The target is a DUF4384 domain-containing protein from Sphaerotilaceae, and the sequence used here may be one domain of it. The binder is a 74-residue minibinder. Both the complexes and their ranking by affinity came from computation, with modeled interfaces being scored; nothing was measured.

Target sequence: MDAQPEAAPRDLPSQFRSLVARHSDGFDVAAVAERTRLRIDRDDLRFTVTASREGYVYVLLHGPDGSLMQLYPNDRARNNHIGAGETLRLPGANWPLKASDPPGMEHFFVLVAAEPRNFSNWSTEKDPTYGFLTLPSQGPAGSSPGWLLGQADCGHANCKAEYGAAIFSVEAVK

Starting binder sequence: GASRFFKPSEEEVTRDIEAALVEVGRAYRAGEISEDQLRRRLLRILDGVDPARRRAFLDWLRRKGLLPPSIDVQ

Modelled complex:
Amino acid sequence: MDAQPEAAPRDLPSQFRSLVARHSDGFDVAAVAERTRLRIDRDDLRFTVTASREGYVYVLLHGPDGSLMQLYPNDRARNNHIGAGETLRLPGANWPLKASDPPGMEHFFVLVAAEPRNFSNWSTEKDPTYGFLTLPSQGPAGSSPGWLLGQADCGHANCKAEYGAAIFSVEAVK
Amino acid sequence: GASRFFKPSEEEVTRDIEAALVEVGRAYRAGEISEDQLRRRLLRILDGVDPARRRAFLDWLRRKGLLPPSIDVQ
Repeated sequence: MDAQPEAAPRDLPSQFRSLVARHSDGFDVAAVAERTRLRIDRDDLRFTVTASREGYVYVLLHGPDGSLMQLYPNDRARNNHIGAGETLRLPGANWPLKASDPPGMEHFFVLVAAEPRNFSNWSTEKDPTYGFLTLPSQGPAGSSPGWLLGQADCGHANCKAEYGAAIFSVEAVK
Repeated sequence: GASRFFKPSEEEVTRDIEAALVEVGRAYRAGEISEDQLRRRLLRILDGVDPARRRAFLDWLRRKGLLPPSIDVQ
């Protein structure tokens, strides 16, 4: 039997789907884009996040250049707590985003963790305007997708590991 | 890598914040949301805004008649 293709380590959308499939029982997350096709230089990115349980929201963006970024929380939106059944509308008015060149698909991974997580310890760059974190686009060699859940950062021992997650994509068009 | 999204000017951001504040204030005046919901939504909109600017936005909203006189938003 032939070995599995080596493309999996670079295929972040597949890793996102794996984590969504393995979410904690009863921890349901919905993430919905207002528009799935955004006109470059004209349309704003807008989406909502809801969760069946309270937690802390993290939004990761994977673009066609292979990059991975944490968009939320950020320096303009530090309070990422979400209540059970609350609708969180993102981006906030203090950090709007418009679709930009080049055209292509943008993949969003939305994590709601029961307790705080940390991605900044391994970030390689921080955007000076909104404080978006550039993250490695591959985990440690041989790692499972679990690296995309960040490091436990709840301030006490035995942080809860429960999470919910969702994915969506938008296409930037001319 | 560089952001895949364009970040509007700070002048445009200010207009976006003002529009969001008016929408919430109007919803409160129409009885569509409670004062507690108003407080929570104001805190969301103004998250990450420095204290002096936050006070200026709230004073501005109050002058428009869209904010209860005694509401305390951090």

The target site combined a greasy patch with many charges. Leu45, Leu61, Leu97 and Phe108 of the target formed a pocket filled by Phe5 of the binder. Around it lay target acids (Asp41, Asp44, Asp65, Glu106, Asp127) and bases (Arg46, Arg76, Lys98). The binder approached with an N-terminal loop (residues 4 to 8), one face of its first helix (Glu10, Val13, Asp16, Ile17), and Arg44 and Asp47 further along. Each step below was compared with the working design, meaning the best design up to that point.

Step 1: binder positions 4 and 8

Modeling suggested that, upon placing proline at Arg4 and aspartate at Pro8, the binder lost affinity for the target. In the working design, Arg4 formed salt bridges with target Asp65 and Glu106. Pro4 kept only a backbone hydrogen bond to target Ser100, while Asp8 still touched Pro96 but now sat near the like-charged Asp44. The lost charge pairing probably contributed, though the two changes were not separated. The working design stayed as it was.

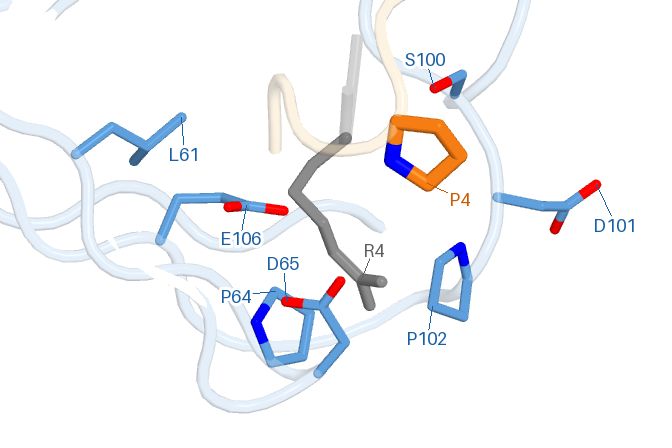
Proline in place of binder Arg4 (old side chain gray, new one orange), near target residues Pro64, Asp65 and Glu106 (blue). In every panel, a dashed line is a polar contact in that particular model; the discussion ignores those that don't recur across predictions.

Step 2: binder positions 4 and 6

Once asparagine replaced Arg4 and glutamine replaced Phe6, affinity was predicted to be higher. Asn4 gave up both salt bridges and kept contact only with target Glu106. Gln6 held the backbone pairing with target Lys98 that Phe6 had made, and its side chain added hydrogen bonds to Asp41 and to the backbone of Ala99. A polar side chain plausibly suited this polar spot better than an aromatic ring, but the changes were tested together. Both were carried forward.

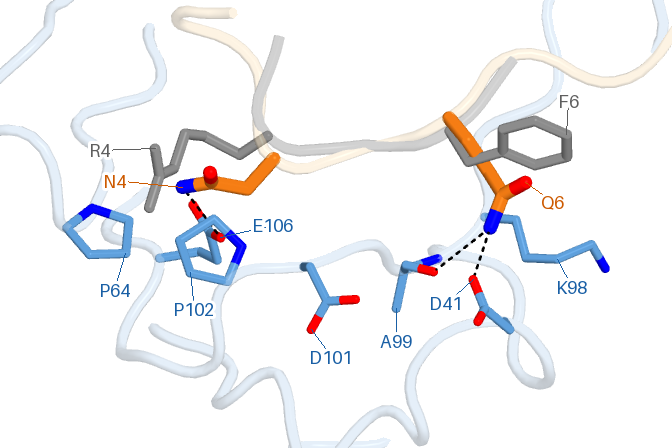
Asparagine in place of binder Arg4 and glutamine in place of Phe6, near target residues Asp41, Lys98, Ala99 and Glu106.

Step 3: binder positions 7 and 17

The next changes to consider were asparagine in place of Lys7 and leucine in place of Ile17; together they were predicted to hurt binding. Lys7 had paired with target Asp127 and lain against Thr129 and Tyr130, whereas Asn7 touched only Tyr130. Leu17 kept the contacts of Ile17 with target Ala93 and Asn94. The likelier cause was therefore the missing positive charge at position 7. Neither change was kept.

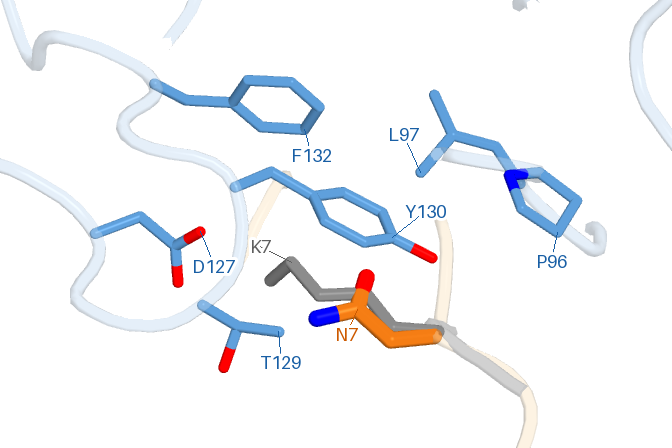
Asparagine in place of binder Lys7, near target residues Asp127, Thr129 and Tyr130.

Step 4: binder positions 5 and 10

Next to the working design, the variant with tyrosine in place of Phe5 and lysine in place of Glu10 was predicted to bind the target much worse. Tyr5 stayed in the greasy pocket and gained a hydrogen bond to target Glu106, but lost contact with Phe108. On the first helix, Glu10 had formed a salt bridge with target Arg76, and Lys10 made no lasting contact. Putting a positive charge near an arginine probably did harm, though the share owed to Tyr5 is unknown. The working design was unchanged.

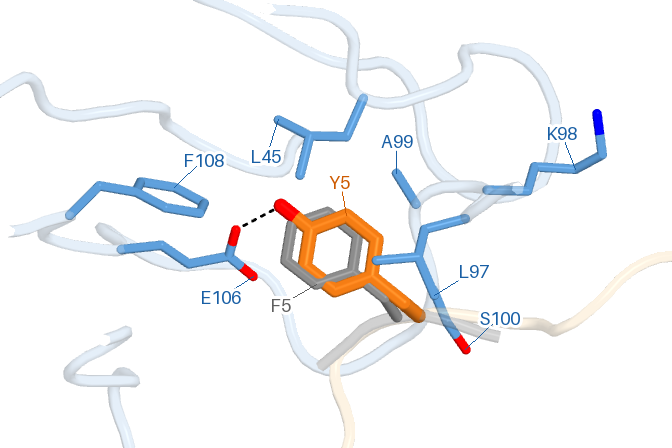
Tyrosine in place of binder Phe5, near target residues Leu45, Leu97, Glu106 and Phe108.

Step 5: binder positions 7 and 41

Against the working design, the variant with alanine in place of Lys7 and leucine in place of Arg41 lost on predicted affinity. Ala7 kept contact with target Tyr130 but could not pair with Asp127. Arg41, on the second helix, had sat near the like-charged target Arg89, and Leu41 made no steady contact. Removing that repulsion did not rescue the pair, perhaps because the charge at position 7 was missed. Both changes were dropped.

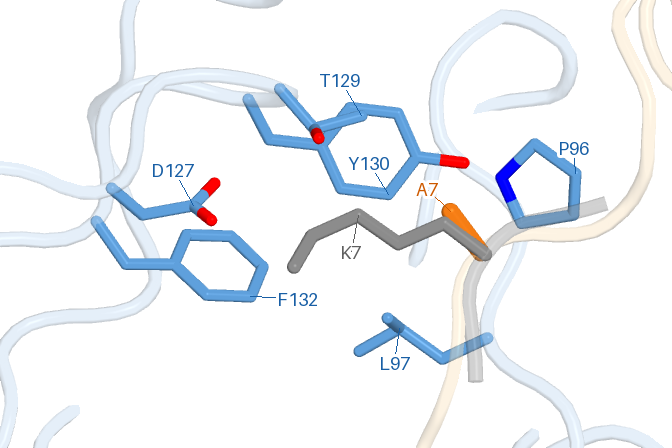
Alanine in place of binder Lys7, near target residues Asp127, Thr129 and Tyr130.

Step 6: binder positions 2 and 4

Modeling suggested that, upon placing proline at Ala2 and arginine at Asn4, the binder roughly retained its affinity for the target. Position 2 made only fleeting contacts either way. Arg4 regained a salt bridge with target Asp65, paired through its backbone with Ser100 and still touched Glu106. The extra charge pairing brought no predicted gain, and the contacts do not show why. The working design kept Ala2 and Asn4.

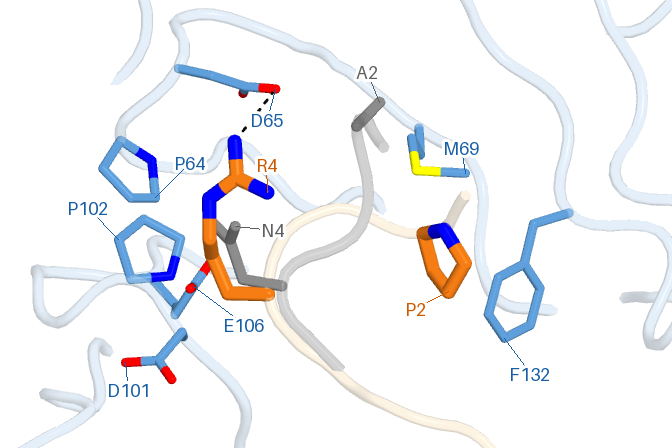
Proline in place of binder Ala2 and arginine in place of Asn4, near target residues Asp65, Met69 and Glu106.

Step 7: binder positions 6 and 49

With tryptophan in place of Gln6 and glutamine in place of Val49, affinity was predicted to be lower. Trp6 preserved the hydrogen bond to target Asp41 and the backbone pairing with Lys98, but not the side-chain hydrogen bond to the backbone of Ala99. Gln49 only grazed target Asn94, which Val49 had rested against. A large, mostly nonpolar ring may be a poor match for the polar surroundings of position 6. The working design stood.

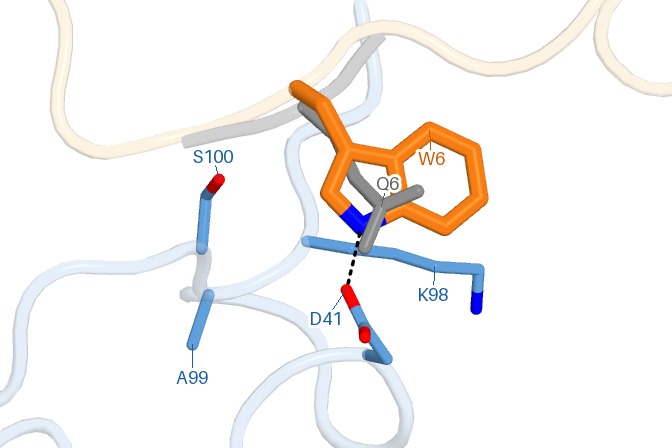
Tryptophan in place of binder Gln6, near target residues Asp41, Lys98, Ala99 and Ser100.

Step 8: binder positions 4 and 48

This step brought threonine in place of Asn4 and lysine in place of Gly48, a pair predicted to hurt binding badly. Asn4 had touched target Glu106, and Gly48 had lain close to Arg76 and Asn94. The model of the variant was too uncertain to supply contacts for either new residue. A lysine near target Arg76 might be repelled, but that is only a guess. Neither change was carried forward.

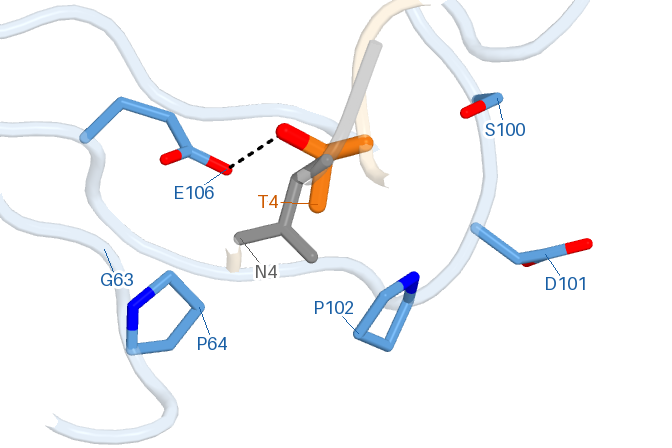
Threonine in place of binder Asn4, near target residues Pro64, Ser100 and Glu106.

Step 9: binder positions 13 and 41

Next to the working design, the variant with alanine in place of Val13 and lysine in place of Arg41 was predicted to bind the target much worse. Val13, on the first helix, had covered target Asn94 and Pro96. Alanine is smaller and would be expected to cover less, while Lys41 kept the positive charge near target Arg89. No trustworthy placement came out of the modeling, so the explanation remains tentative. The working design was retained.

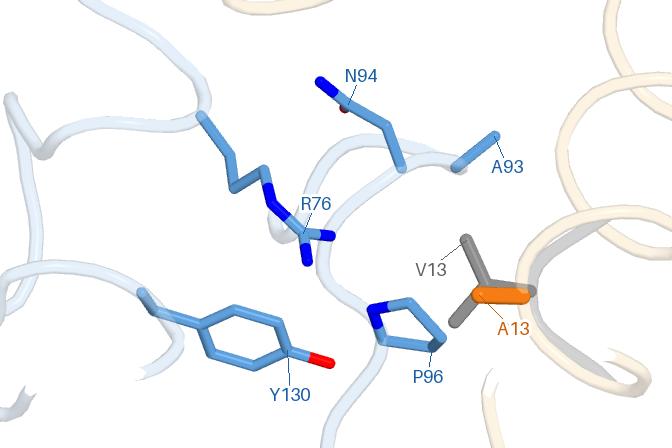
Alanine in place of binder Val13, near target residues Ala93, Asn94 and Pro96.

Step 10: binder positions 16 and 68

Against the working design, the variant with glutamate in place of Asp16 and glutamate in place of Pro68 won on predicted affinity. Asp16 had only brushed target Ala93 and Pro96. Glu16 settled against both and formed a salt bridge with Arg46, despite lying near the like-charged Asp44. The longer acidic side chain probably helped by reaching that arginine. Position 68 had no steady target contact before or after, so any effect there is unexplained. Both changes entered the working design.

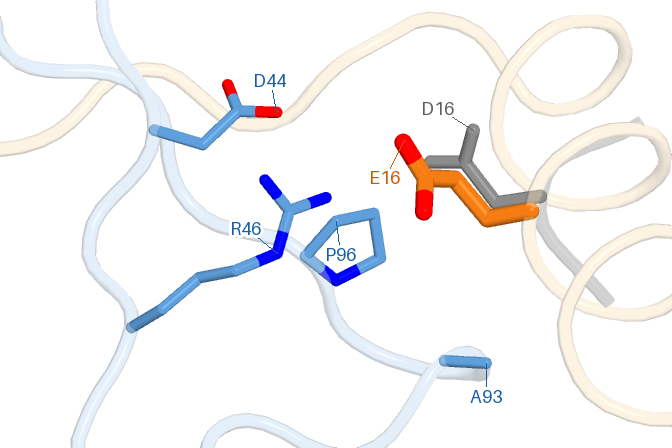
Glutamate in place of binder Asp16, near target residues Asp44, Arg46, Ala93 and Pro96.

Step 11: binder positions 7 and 8

Modeling suggested that, upon placing alanine at both Lys7 and Pro8, the binder kept about the same affinity for the target. Ala7 lost the salt bridge with target Asp127 but still touched Thr129 and Tyr130. Ala8 remained against Pro96 and added a backbone hydrogen bond to Tyr130. That new bond may have offset the lost charge pair. With no predicted gain, the changes were not kept.

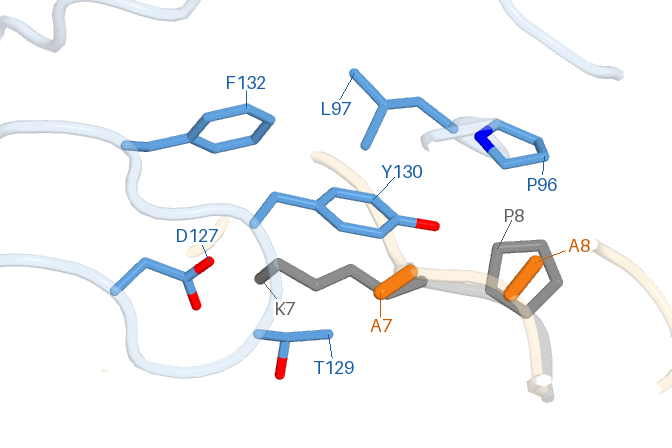
Alanine in place of both binder Lys7 and Pro8, near target residues Pro96, Asp127, Thr129 and Tyr130.

Step 12: binder positions 2 and 7

Once glutamate replaced both Ala2 and Lys7, affinity was predicted to be much lower. Glu7 made a hydrogen bond to target Thr129, but its charge now faced Asp127, the former salt-bridge partner of Lys7. Glu2 made no steady contact. Repulsion between acids at position 7 is the likeliest reason. The working design kept both original residues.

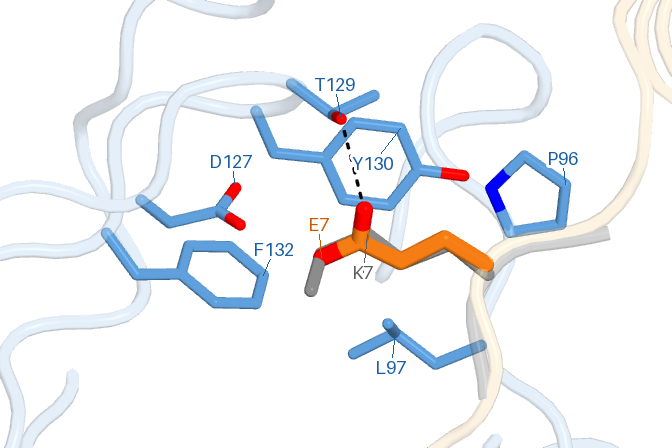
Glutamate in place of binder Lys7, near target residues Asp127, Thr129 and Tyr130.

Step 13: binder positions 1 and 3

Alanine in place of Gly1 and histidine in place of Ser3 came next, and were predicted to leave binding about the same. Residue 1 stayed at the margin. His3, by contrast, moved from slight contact to touching target Leu61, Gly63, Ser67 and Met69, with hydrogen bonds to Ser67 and the backbone of Gly63. Why so many new contacts brought no predicted benefit is not evident from the model. The working design did not change.

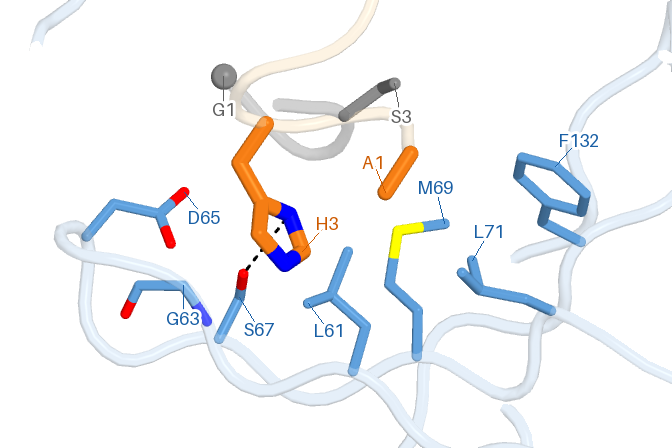
Alanine in place of binder Gly1 and histidine in place of Ser3, near target residues Leu61, Gly63, Ser67 and Met69.

Step 14: binder positions 6 and 7

Next to the working design, the variant with glutamate in place of Gln6 and leucine in place of Lys7 was predicted to bind the target much worse. Glu6 turned a hydrogen bond with target Asp41 into a clash of like charges, though its backbone pairing with Lys98 survived. Leu7 lost the salt bridge with Asp127 and kept only Tyr130. Both losses of favorable charge or polarity may have counted. Neither change was adopted.

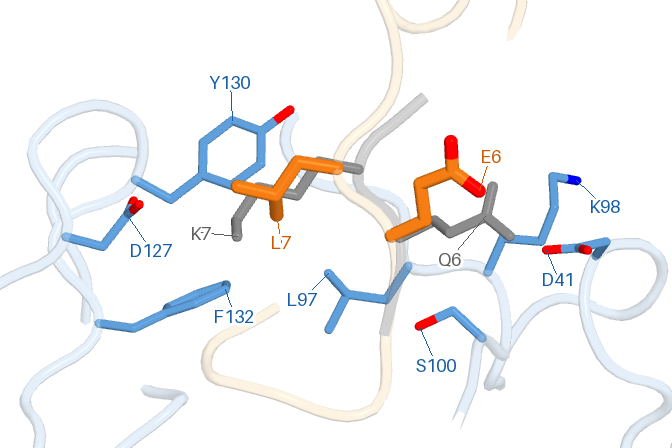
Glutamate in place of binder Gln6 and leucine in place of Lys7, near target residues Asp41, Lys98, Asp127 and Tyr130.

Step 15: binder positions 16 and 17

Against the working design, the variant with isoleucine in place of Glu16 and tryptophan in place of Ile17 lost heavily on predicted affinity. Ile16 still covered target Ala93 and Pro96 but could not pair with Arg46. Trp17 touched Asn94 and no longer Ala93. The lost salt bridge and the bulkier ring are both plausible causes. The working design remained.

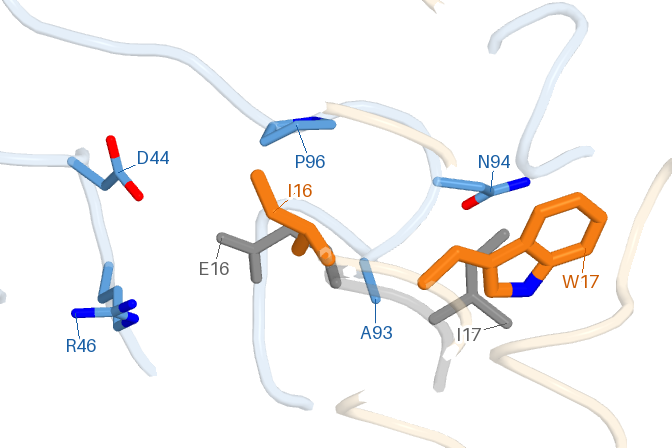
Isoleucine in place of binder Glu16 and tryptophan in place of Ile17, near target residues Arg46, Ala93, Asn94 and Pro96.

Step 16: binder positions 41 and 47

Modeling suggested that, upon placing isoleucine at Arg41 and glutamate at Asp47, the binder roughly retained its affinity for the target. Glu47 reproduced every contact of Asp47: target Ala77, the backbones of Arg78 and Asn79, and a backbone hydrogen bond to Asn94. Ile41 removed the like charge near Arg89 without making a steady contact. Keeping the acid at position 47 probably explains the small effect. The changes were not carried forward.

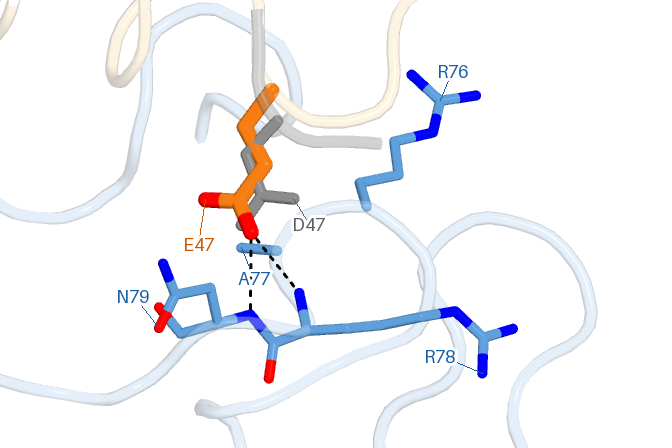
Glutamate in place of binder Asp47, near target residues Arg76, Ala77, Arg78 and Asn79.

Step 17: binder positions 16 and 47

With alanine in place of Glu16 and proline in place of Asp47, affinity was predicted to be lower. Ala16 barely reached target Ala93 and lost the salt bridge with Arg46. Pro47 kept none of the contacts of Asp47, and Arg44 lost its hydrogen bond to the backbone of target Asn79. Loss of both acidic side chains fits the result, but their shares cannot be divided. The working design was kept.

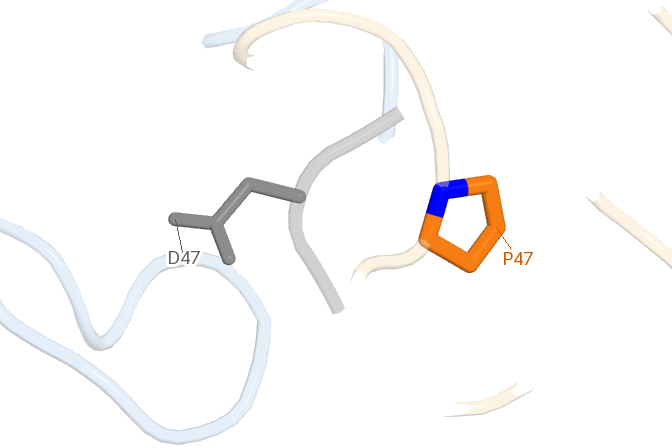
Proline in place of binder Asp47, with the old binder laid onto the new pose and no target residue close enough to be drawn.

Step 18: binder positions 16 and 48

The last pair was tryptophan in place of Glu16 and leucine in place of Gly48, predicted to hurt binding severely. Trp16 could not replace the charge that had paired with target Arg46, and Leu48 put bulk where glycine had sat near Asp75, Arg76 and Asn94. The modeled complex was not reliable enough to say what either residue touched. Neither change was kept.

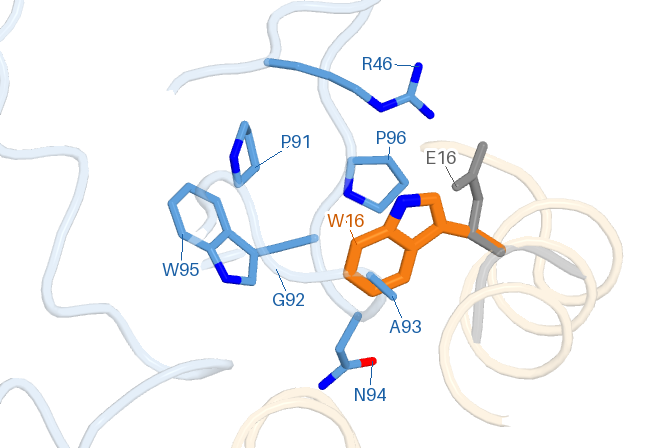
Tryptophan in place of binder Glu16, laid onto the earlier design's pose near target residues Arg46, Ala93 and Pro96.

The best design was thus the one reached at step 10, carrying Asn4, Gln6, Glu16 and Glu68. It was predicted to bind far better than the starting design.

Final binder sequence: GASNFQKPSEEEVTREIEAALVEVGRAYRAGEISEDQLRRRLLRILDGVDPARRRAFLDWLRRKGLLEPSIDVQ

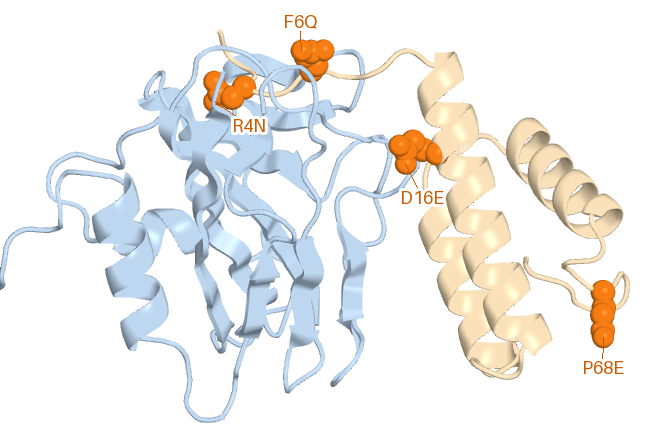
The whole final complex, with the target pale blue, the binder pale orange and the side chains that differ from the start as orange spheres.

What this target wants from a binder

The predictions favored a greasy anchor ringed by matched charges. Phe5 filled the target's pocket, and its one replacement, tyrosine, came with a large loss, although Glu10 changed too. Position 6 favored a neutral polar side chain such as glutamine beside target Asp41; tryptophan and glutamate both appeared in weaker variants. Position 4 tolerated asparagine or arginine, while proline and threonine accompanied losses.

At position 7, lysine suited target Asp127. Alanine was tolerated once, alongside Ala8, so the charge seemed useful rather than essential; an acid there looked like a poor choice. On the first helix, Glu16 suited Arg46, and every replacement tried after it came with a loss. Glu10 opposite Arg76, and Val13 and Ile17 against the surface around Asn94, were also best left alone, though none was tested by itself. An acid at position 47 appeared sound, with aspartate and glutamate about equal.

The predictions advised against acids facing Asp41 or Asp127, a base facing Arg76, and, more tentatively, bulk at Gly48. They also cautioned against counting contacts: His3 gained many and Arg4 regained a salt bridge, yet neither variant was predicted to bind better.